Q: What chemical problem does this site pose for a binder?

A: The target, an Hpt domain-containing protein from Jiella flava, offers a helical surface of mixed character. A binder has to cover exposed hydrophobic side chains, fit over a shallow stretch of glycine and alanine, and accommodate both basic and acidic residues nearby. All structures and outcomes here are computational predictions, with no experimental measurements behind them.

Q: We begin with a 64-residue minibinder.

Target: MTAQPSKTDLIDAKLRTLTEKFRTSTLGDIERLHEIVRDTDSEVGPRRDGMRRIAHSLAGRAGTFGFPKITAAAAELEDAIVAGQEDLEGLLQRLTAAVESELTTETVTTGG

Starting binder: SIYEQAKDIVEEAKRELKAKPGPPRFYSAHIPFTYIENGEERLGLILIYYDKFYDEFVANIYPV

The predicted pose of the binder on its target:
């Protein structure tokens, strides 16, 4: 680097790094949620608790990085699990769509 | 430690976020700060978000 980065530049770079880590882990978590929903062999209680923990973590982390659609969809999934709702596939599809909308890249508007 | 030096900043920020109108899940904070480690000034970052299950704001603290 030929110029010393400012404190603002360092903060922005750190946020970008943490956001990319969030993106990668979230894509993996979505895949895991889909696997859990379709697993008919495992006990329902542990499966539901596993989904609850993932949804909880996603809602919190998404709120940290300013992804309101993911936050809302993850919170709805968590709420439904806590409430004992049995059919979670629709909520998982909405969460998946929110993730695709907010985390699959700035592909369309200009950088083409 | 970075956590001890961030503690008062975190508590102040949590109070400010709790005072905001509307559902707490909409609020977060990104707070740069400086701390001393091994006699050197270093840059840190506090990220605060709302944890719905515990009904409280949670802070993650990172060295930059």
């Amino acid at each position: 680097m030929t110029a010393q980065p400012s404190k603002t530049d360092l903060i922005d770079a750190k946020l970008r790094t943490l956001t990319e880590k969030f993106r990668t882990s979230t894509l993996g978590d979505i895949e895991r949620l889909h696997e859990i929903v379709r697993d008919t062999d495992s006990e329902v209680g542990p499966r539901r608790d596993g989904m609850r923990r993932i949804a909880h973590s996603l809602a919190g982390r998404a709120g940290t990085f300013g992804f309101p659609k993911i936050t809302a969809a993850a919170a709805e999934l968590e709420d439904a699990i806590v409430a004992g709702q049995e059919d979670l596939e629709g909520l998982l599809q909405r969460l998946t769509a929110a993730v695709e909308s907010e985390l699959t890249t700035e592909t369309v508007t200009t950088g083409g | 430690s970075i956590y001890e030096q961030a503690k008062d900043i975190v508590e102040e920020a949590k109070r400010e976020l709790k005072a905001k109108p509307g559902p707490p899940r909409f609020y977060s904070a990104h707070i740069p700060f400086t701390y001393i480690e091994n006699g050197e000034e270093r840059l840190g970052l506090i990220l605060i978000y709302y944890d719905k299950f515990y009904d409280e704001f949670v802070a993650n603290i990172y060295p930059v």

How do they meet?

A: The binder lays a three-stranded sheet against the target's helices. Binder P32, L43, L45, Y62 and V64 cover the patch formed by target K7, L10, I11, K14, L15 and L18. In the middle, binder H30, L47 and Y49 meet the region of target G60, T64 and F65. Farther along, binder D51 and F53 contact target H56, and binder K52 pairs with target D79.

Q: Every mutation is in the binder, and each mutant is built on and compared with the best design so far. What does T34Q/V64W do?

A: Predicted binding is much weaker. Originally, binder V64 rests against target L10, I11 and K14, while T34 grazes target K7. The mutant has no reliable pose. Tryptophan may be too bulky here, though T34Q could also contribute.

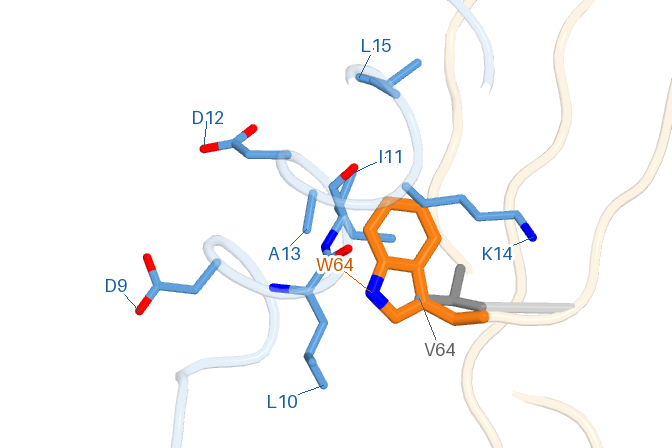
V64W near target L10, I11 and K14, overlaid on the earlier pose, with the old side chain gray, the new one orange and target residues blue. Throughout, dashed lines are the polar contacts of just the one model drawn; some don't hold up in repeat predictions, and the text doesn't count them.

Q: What about H30K/Y49L?

A: It scores far above the start and becomes the best design so far. Binder K30 stays against target L15 but lacks histidine's hydrogen bond to the T64 backbone. In strand 2, L49 covers target G60 and G63, where tyrosine covered G60 and T64. Binder L47 now reaches target L15, R25 replaces K52 as the partner of target D79, and D51 and F53 leave target H56. The sheet may simply sit better, but neither mutation can be credited alone.

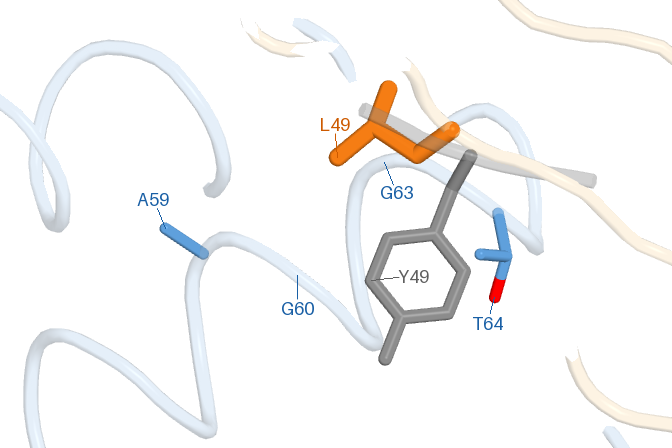
Y49L beside target G60, G63 and T64.

Q: And K30H/L49R/P63E?

A: This is expected to reduce affinity greatly. Binder H30 regains its bond to target T64, R49 lies on target G60 and T64, and E63 keeps the backbone hydrogen bond to target K14. The starting contacts of K52 and F53 also return. Since little is visibly lost, the contacts do not explain the drop.

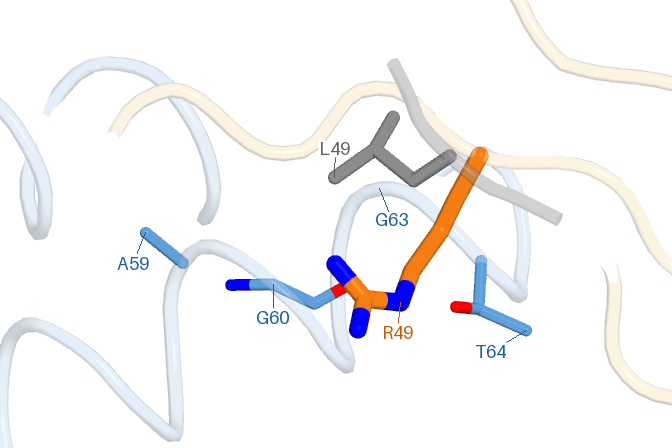
L49R beside target G60, G63 and T64.

Q: How does F26Y/I48R/V64M fare?

A: It is predicted to destabilize the complex considerably. In strand 1, binder F26 lies on target T71 and A75, whereas tyrosine meets A59 and T71. R48 loses isoleucine's faint contact with target T64, and M64 misses target L10. Although binder Y62 gains target K14, P63 loses its bond to that lysine and L45 leaves target I11, suggesting a loosened hydrophobic patch.

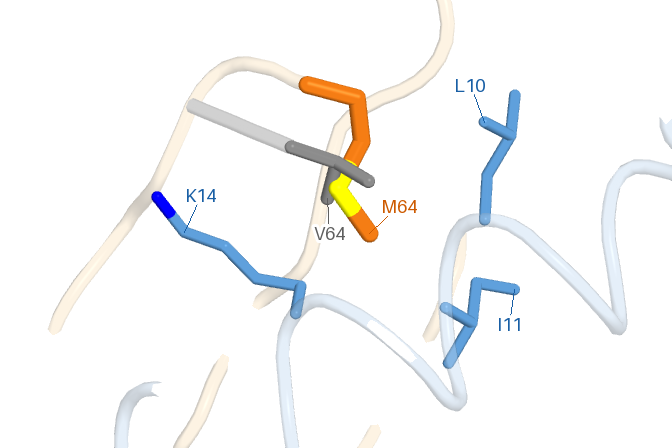
V64M against target L10, I11 and K14.

Q: What happens with F26L/G44N/Y54E?

A: By the model, it is far less likely to bind. Binder L26 keeps target T71 but not A75, and N44, like glycine, only brushes target I11. In the loop, Y54 hydrogen-bonds to target D79, but glutamate finds no partner and may be repelled. Binder L47 also loses target L15, and V64 loses I11.

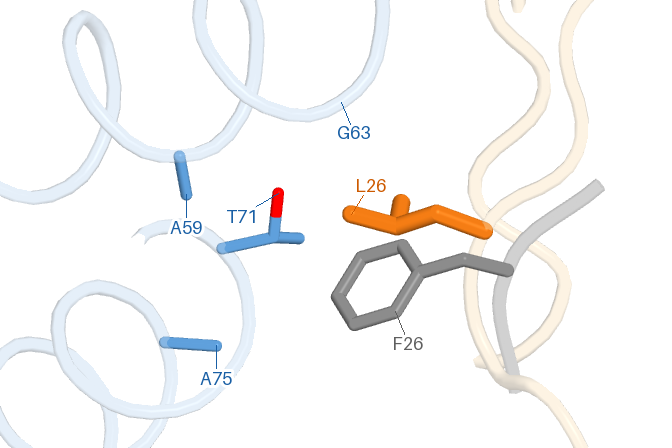
F26L near target T71 and A75.

Q: What is the result of R25M/K30E?

A: It scores far below the best design so far. Methionine cannot replace the salt bridge from binder R25 to target D79. E30 still touches target L15, but with the charge reversed. The lost ion pair is a plausible cause, as is placing a carboxylate against a nonpolar side chain.

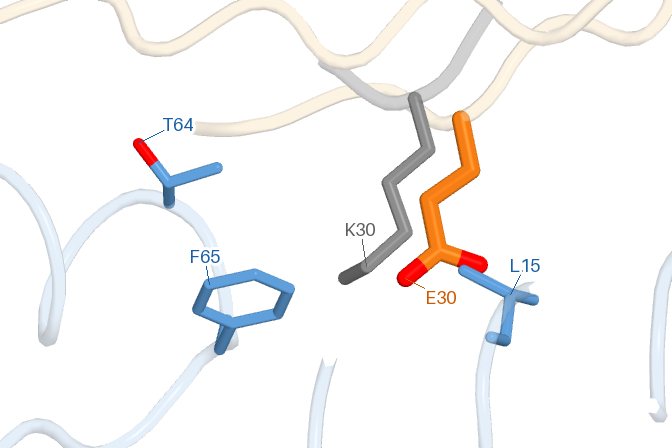
K30E near target L15, T64 and F65.

Q: And R25M/P32I?

A: Predicted binding is again much weaker. The salt bridge to target D79 disappears, and while binder I32 takes over proline's contact with target I11, L45 loses its own. The mutation shared with the previous mutant points toward the arginine, without isolating it.

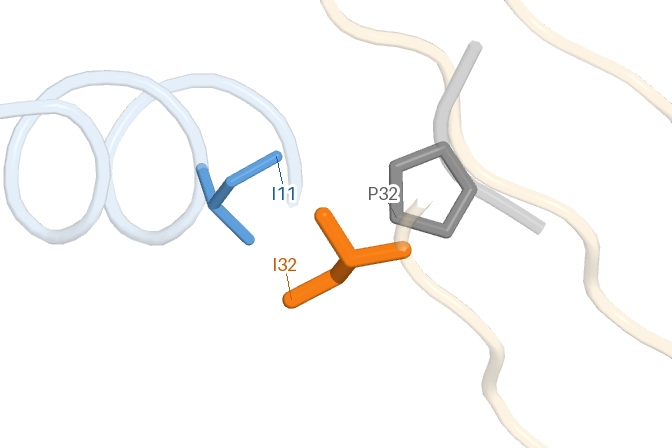
P32I beside target I11.

Q: What does L43F/E56Q/Y62K give?

A: A large loss of affinity is expected, and the model cannot place the binder with confidence. Beforehand, binder L43 covers target K7 and L10, Y62 covers target L18, and E56 has no lasting contact. Phenylalanine may crowd the first spot, and lysine is probably a poor replacement for a ring lying on leucine.

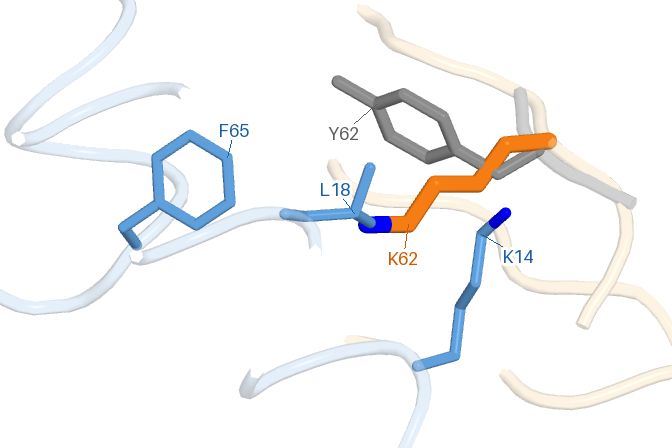
Y62K near target K14, L18 and F65, overlaid on the earlier pose.

Q: How about F26N/I48L?

A: The complex is predicted to be strongly destabilized. Small, polar N26 gives up target T71 and A75, and binder L48 loses the light touch on target T64. The binder shifts, bringing F53 onto target E78 and separating R25 from target D79. The F26 ring may help hold this end in place.

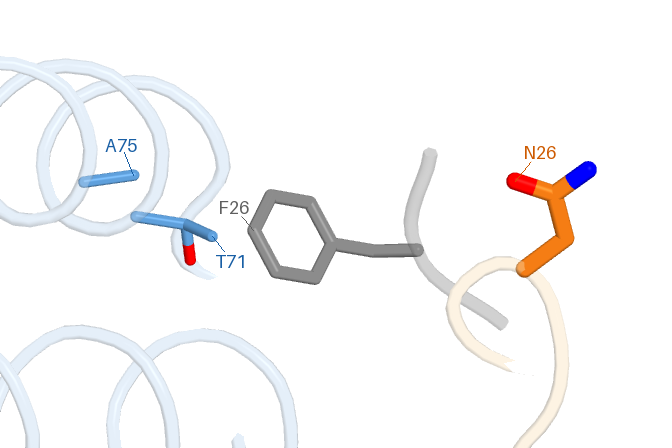
F26N near target T71 and A75.

Q: What comes of S28K/L45I?

A: It scores about level with the best design so far and is not kept. Binder S28 skims target G63, and lysine only skims G63 and G66. I45 holds target I11 but loses L15. Both changes seem tolerated, unless their effects cancel.

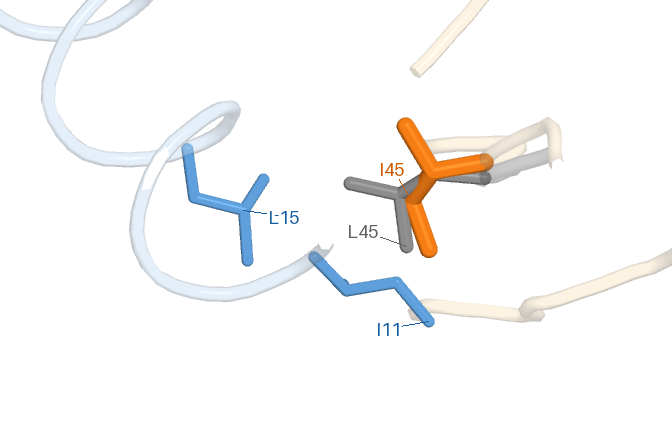
L45I beside target I11 and L15.

Q: And F26I/P32L/P63W?

A: The model finds it much less likely to bind, and offers no dependable pose. The mutations replace the binder's ring on target T71 and A75, its proline on I11, and the proline whose backbone bonds to K14. Prolines restrict the backbone, so losing them might also alter the sheet.

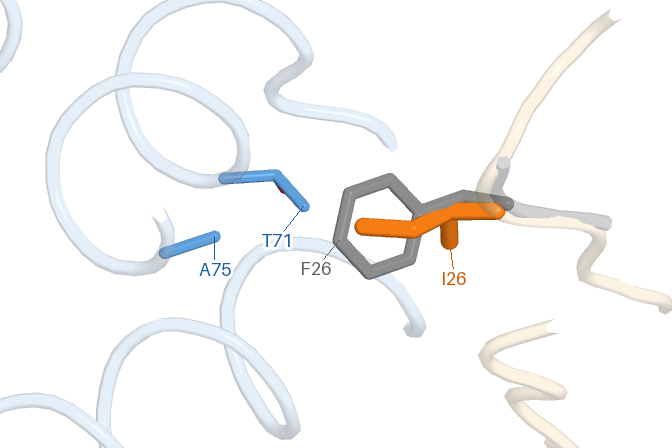
F26I near target T71 and A75, overlaid on the earlier pose.

Q: What about R25Y/V64F?

A: Predicted binding is far weaker, with no trustworthy pose. Tyrosine cannot supply the charge that binder R25 offers target D79, and phenylalanine adds bulk where valine meets target L10, I11 and K14. Either could be responsible.

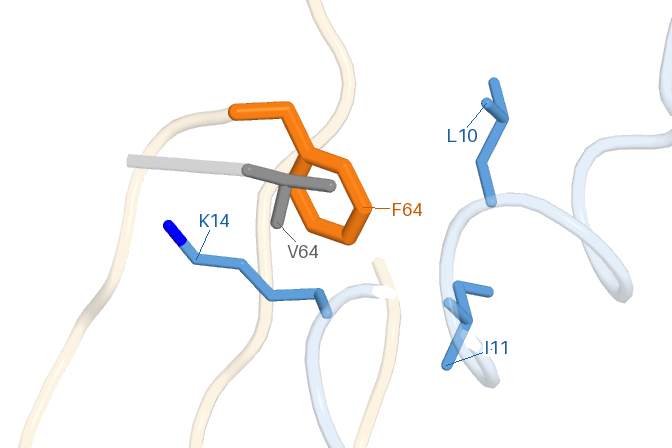
V64F near target L10, I11 and K14.

Q: How does F26Y/L47M/L49I compare?

A: It scores below the best design so far. Binder M47 preserves leucine's contacts with target L15, T64 and F65. However, Y26 trades target A75 for P68, and I49 trades target G60 for T64. Branching close to the backbone may keep isoleucine from reaching the glycine, though the mutations are not separated.

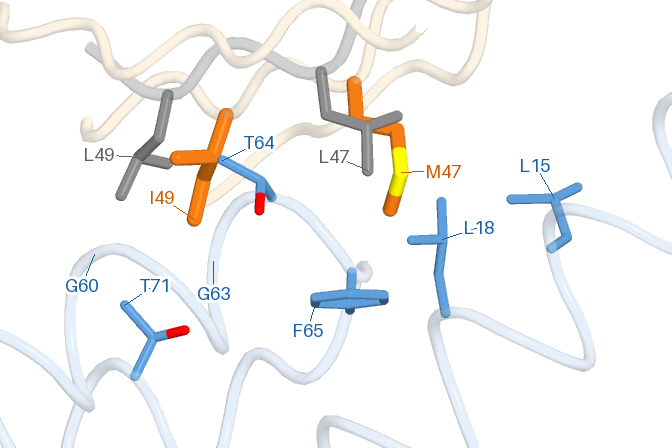
L47M and L49I near target L15, G60, G63, T64 and F65.

Q: What does F26I/Y54K do?

A: It is expected to reduce affinity. Binder K54 replaces a hydrogen bond to target D79 with salt bridges to E78 and D79, but I26 loses target A75 and hardly reaches T71. Exposed ion pairs may not make up for the ring's lost coverage.

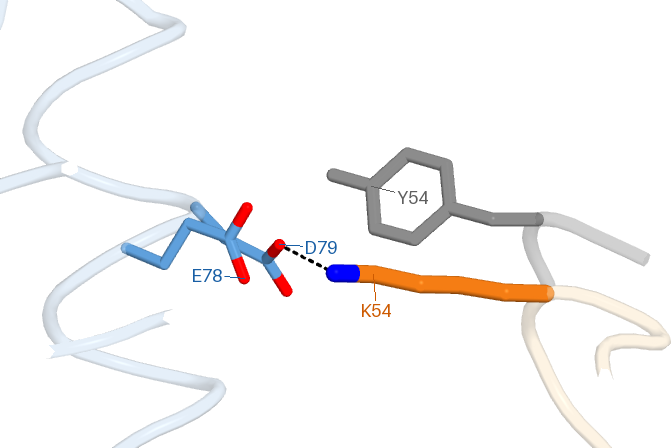
Y54K facing target E78 and D79.

Q: And N38D/F53K?

A: Predicted binding is stronger, making this the best design so far. Binder F53 has no persistent contact by this stage, whereas K53 forms a salt bridge with target D79. Loop position 38 stays off the target either way. The new ion pair is the likelier explanation, although N38D could act indirectly.

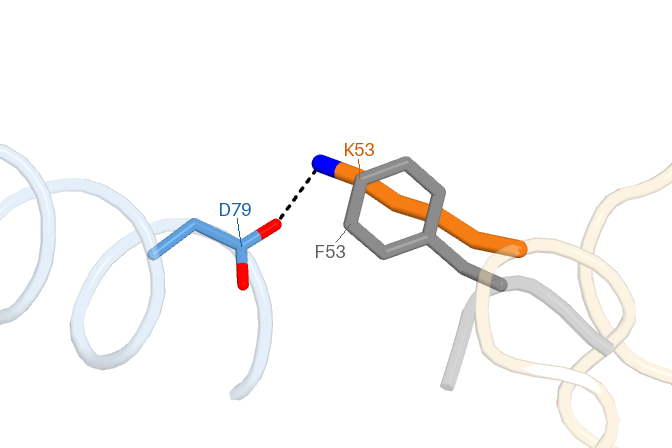
F53K facing target D79.

Q: What happens with Y54W/V64A?

A: Expected affinity is essentially unchanged, so the previous design stays. Binder W54 lacks tyrosine's hydrogen bond and merely grazes target D79. A64 leaves target L10 and only brushes I11 and K14. Neither that bond nor valine's full coverage appears essential.

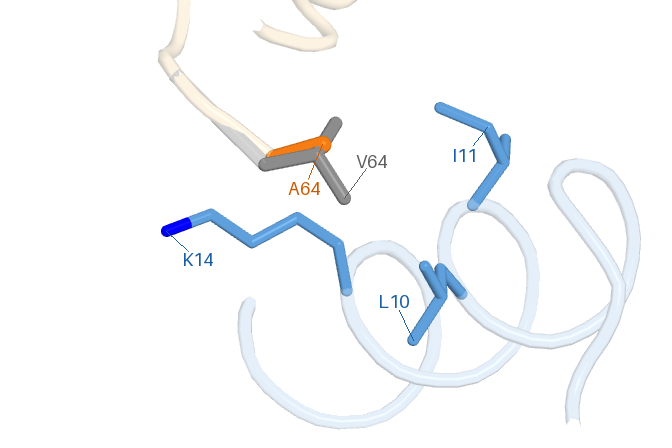
V64A near target L10, I11 and K14.

Q: What about L49I/P63H?

A: This is predicted to destabilize the complex. Binder H63 retains the backbone bond to target K14, while I49 keeps target G63 and T64 but loses G60. Both isoleucine mutants miss G60, hinting that it is worth covering, though losing the proline may also matter.

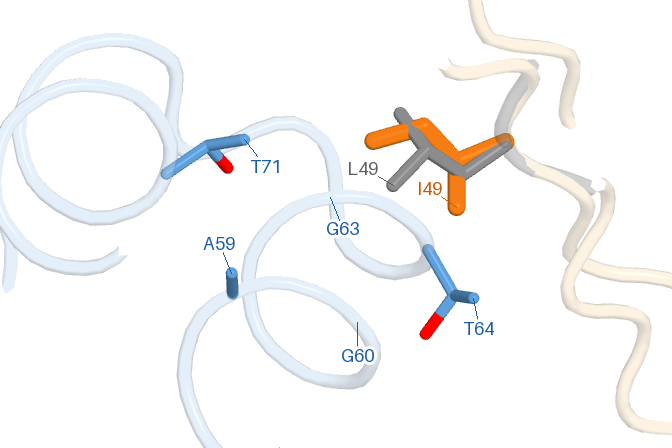
L49I beside target G60, G63 and T64.

Q: And I2A/S28Y/L49R?

A: It is expected to enhance affinity and becomes the best design so far. Binder Y28 covers target G63 and T64 and hydrogen-bonds to the G60 backbone, where serine only skimmed G63. R49 leaves G63 and T64 to lie along target G60 and R61. Position 2, in the helix, remains off the target. Binder F26 exchanges target A75 for A59 and G60, R25 switches from target D79 to E78, and Y54 loses its bond to D79.

Glycine leaves the helix backbone accessible, which plausibly suits tyrosine's flat ring and hydroxyl. L49R also appeared in a mutant that scored far lower, so its value may depend on the accompanying mutations.

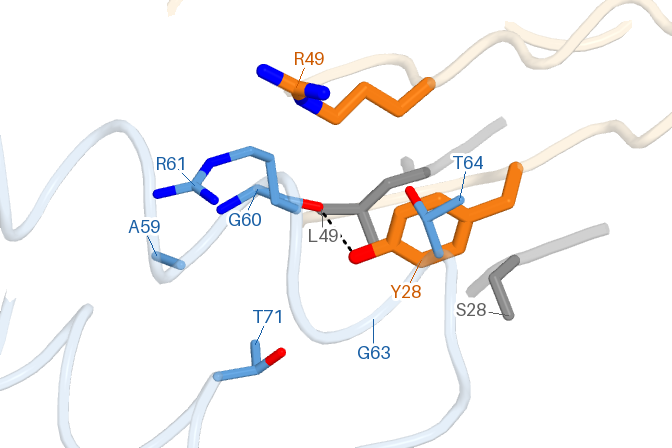
L49R and S28Y over target G60, R61, G63 and T64.

Q: Which design is best overall?

A: That last mutant, which carries I2A/S28Y/H30K/N38D/Y49R/F53K relative to the start. It scores far above the starting binder, and its interface is confidently predicted.

Final binder: SAYEQAKDIVEEAKRELKAKPGPPRFYYAKIPFTYIEDGEERLGLILIRYDKKYDEFVANIYPV

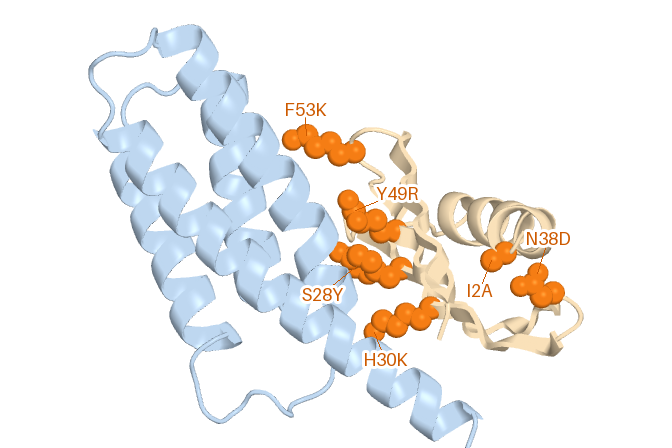
The final complex, with the target pale blue, the binder pale orange and side chains that differ from the start as orange spheres.

Q: So what does this target want from a binder?

A: Most mutations were assessed in combination, so these are tendencies. Over the target's hydrophobic patch, from L10 to L18, the predictions favor keeping binder P32, L43, L45, Y62 and a small residue such as valine at 64. The backbone of binder P63 bonds to target K14, and L47 covers target F65.

Over the shallow stretch from target A59 to T64, they favor aromatic rings, with F26 also reaching target T71 and Y28 bonding to the G60 backbone. Position 49 does best covering G60, with leucine or, alongside Y28, arginine. Binder K30 lies on target L15 and, in the final design, bonds to the T64 backbone.

At the acidic end, they favor positive side chains, with binder R25 meeting target E78 and K53 meeting D79, while Y54 and E56 contact target H56.

They argue against replacing F26, removing the charge at 25, enlarging residue 64 or using isoleucine at 49, and more tentatively against glutamate at 30 or 54.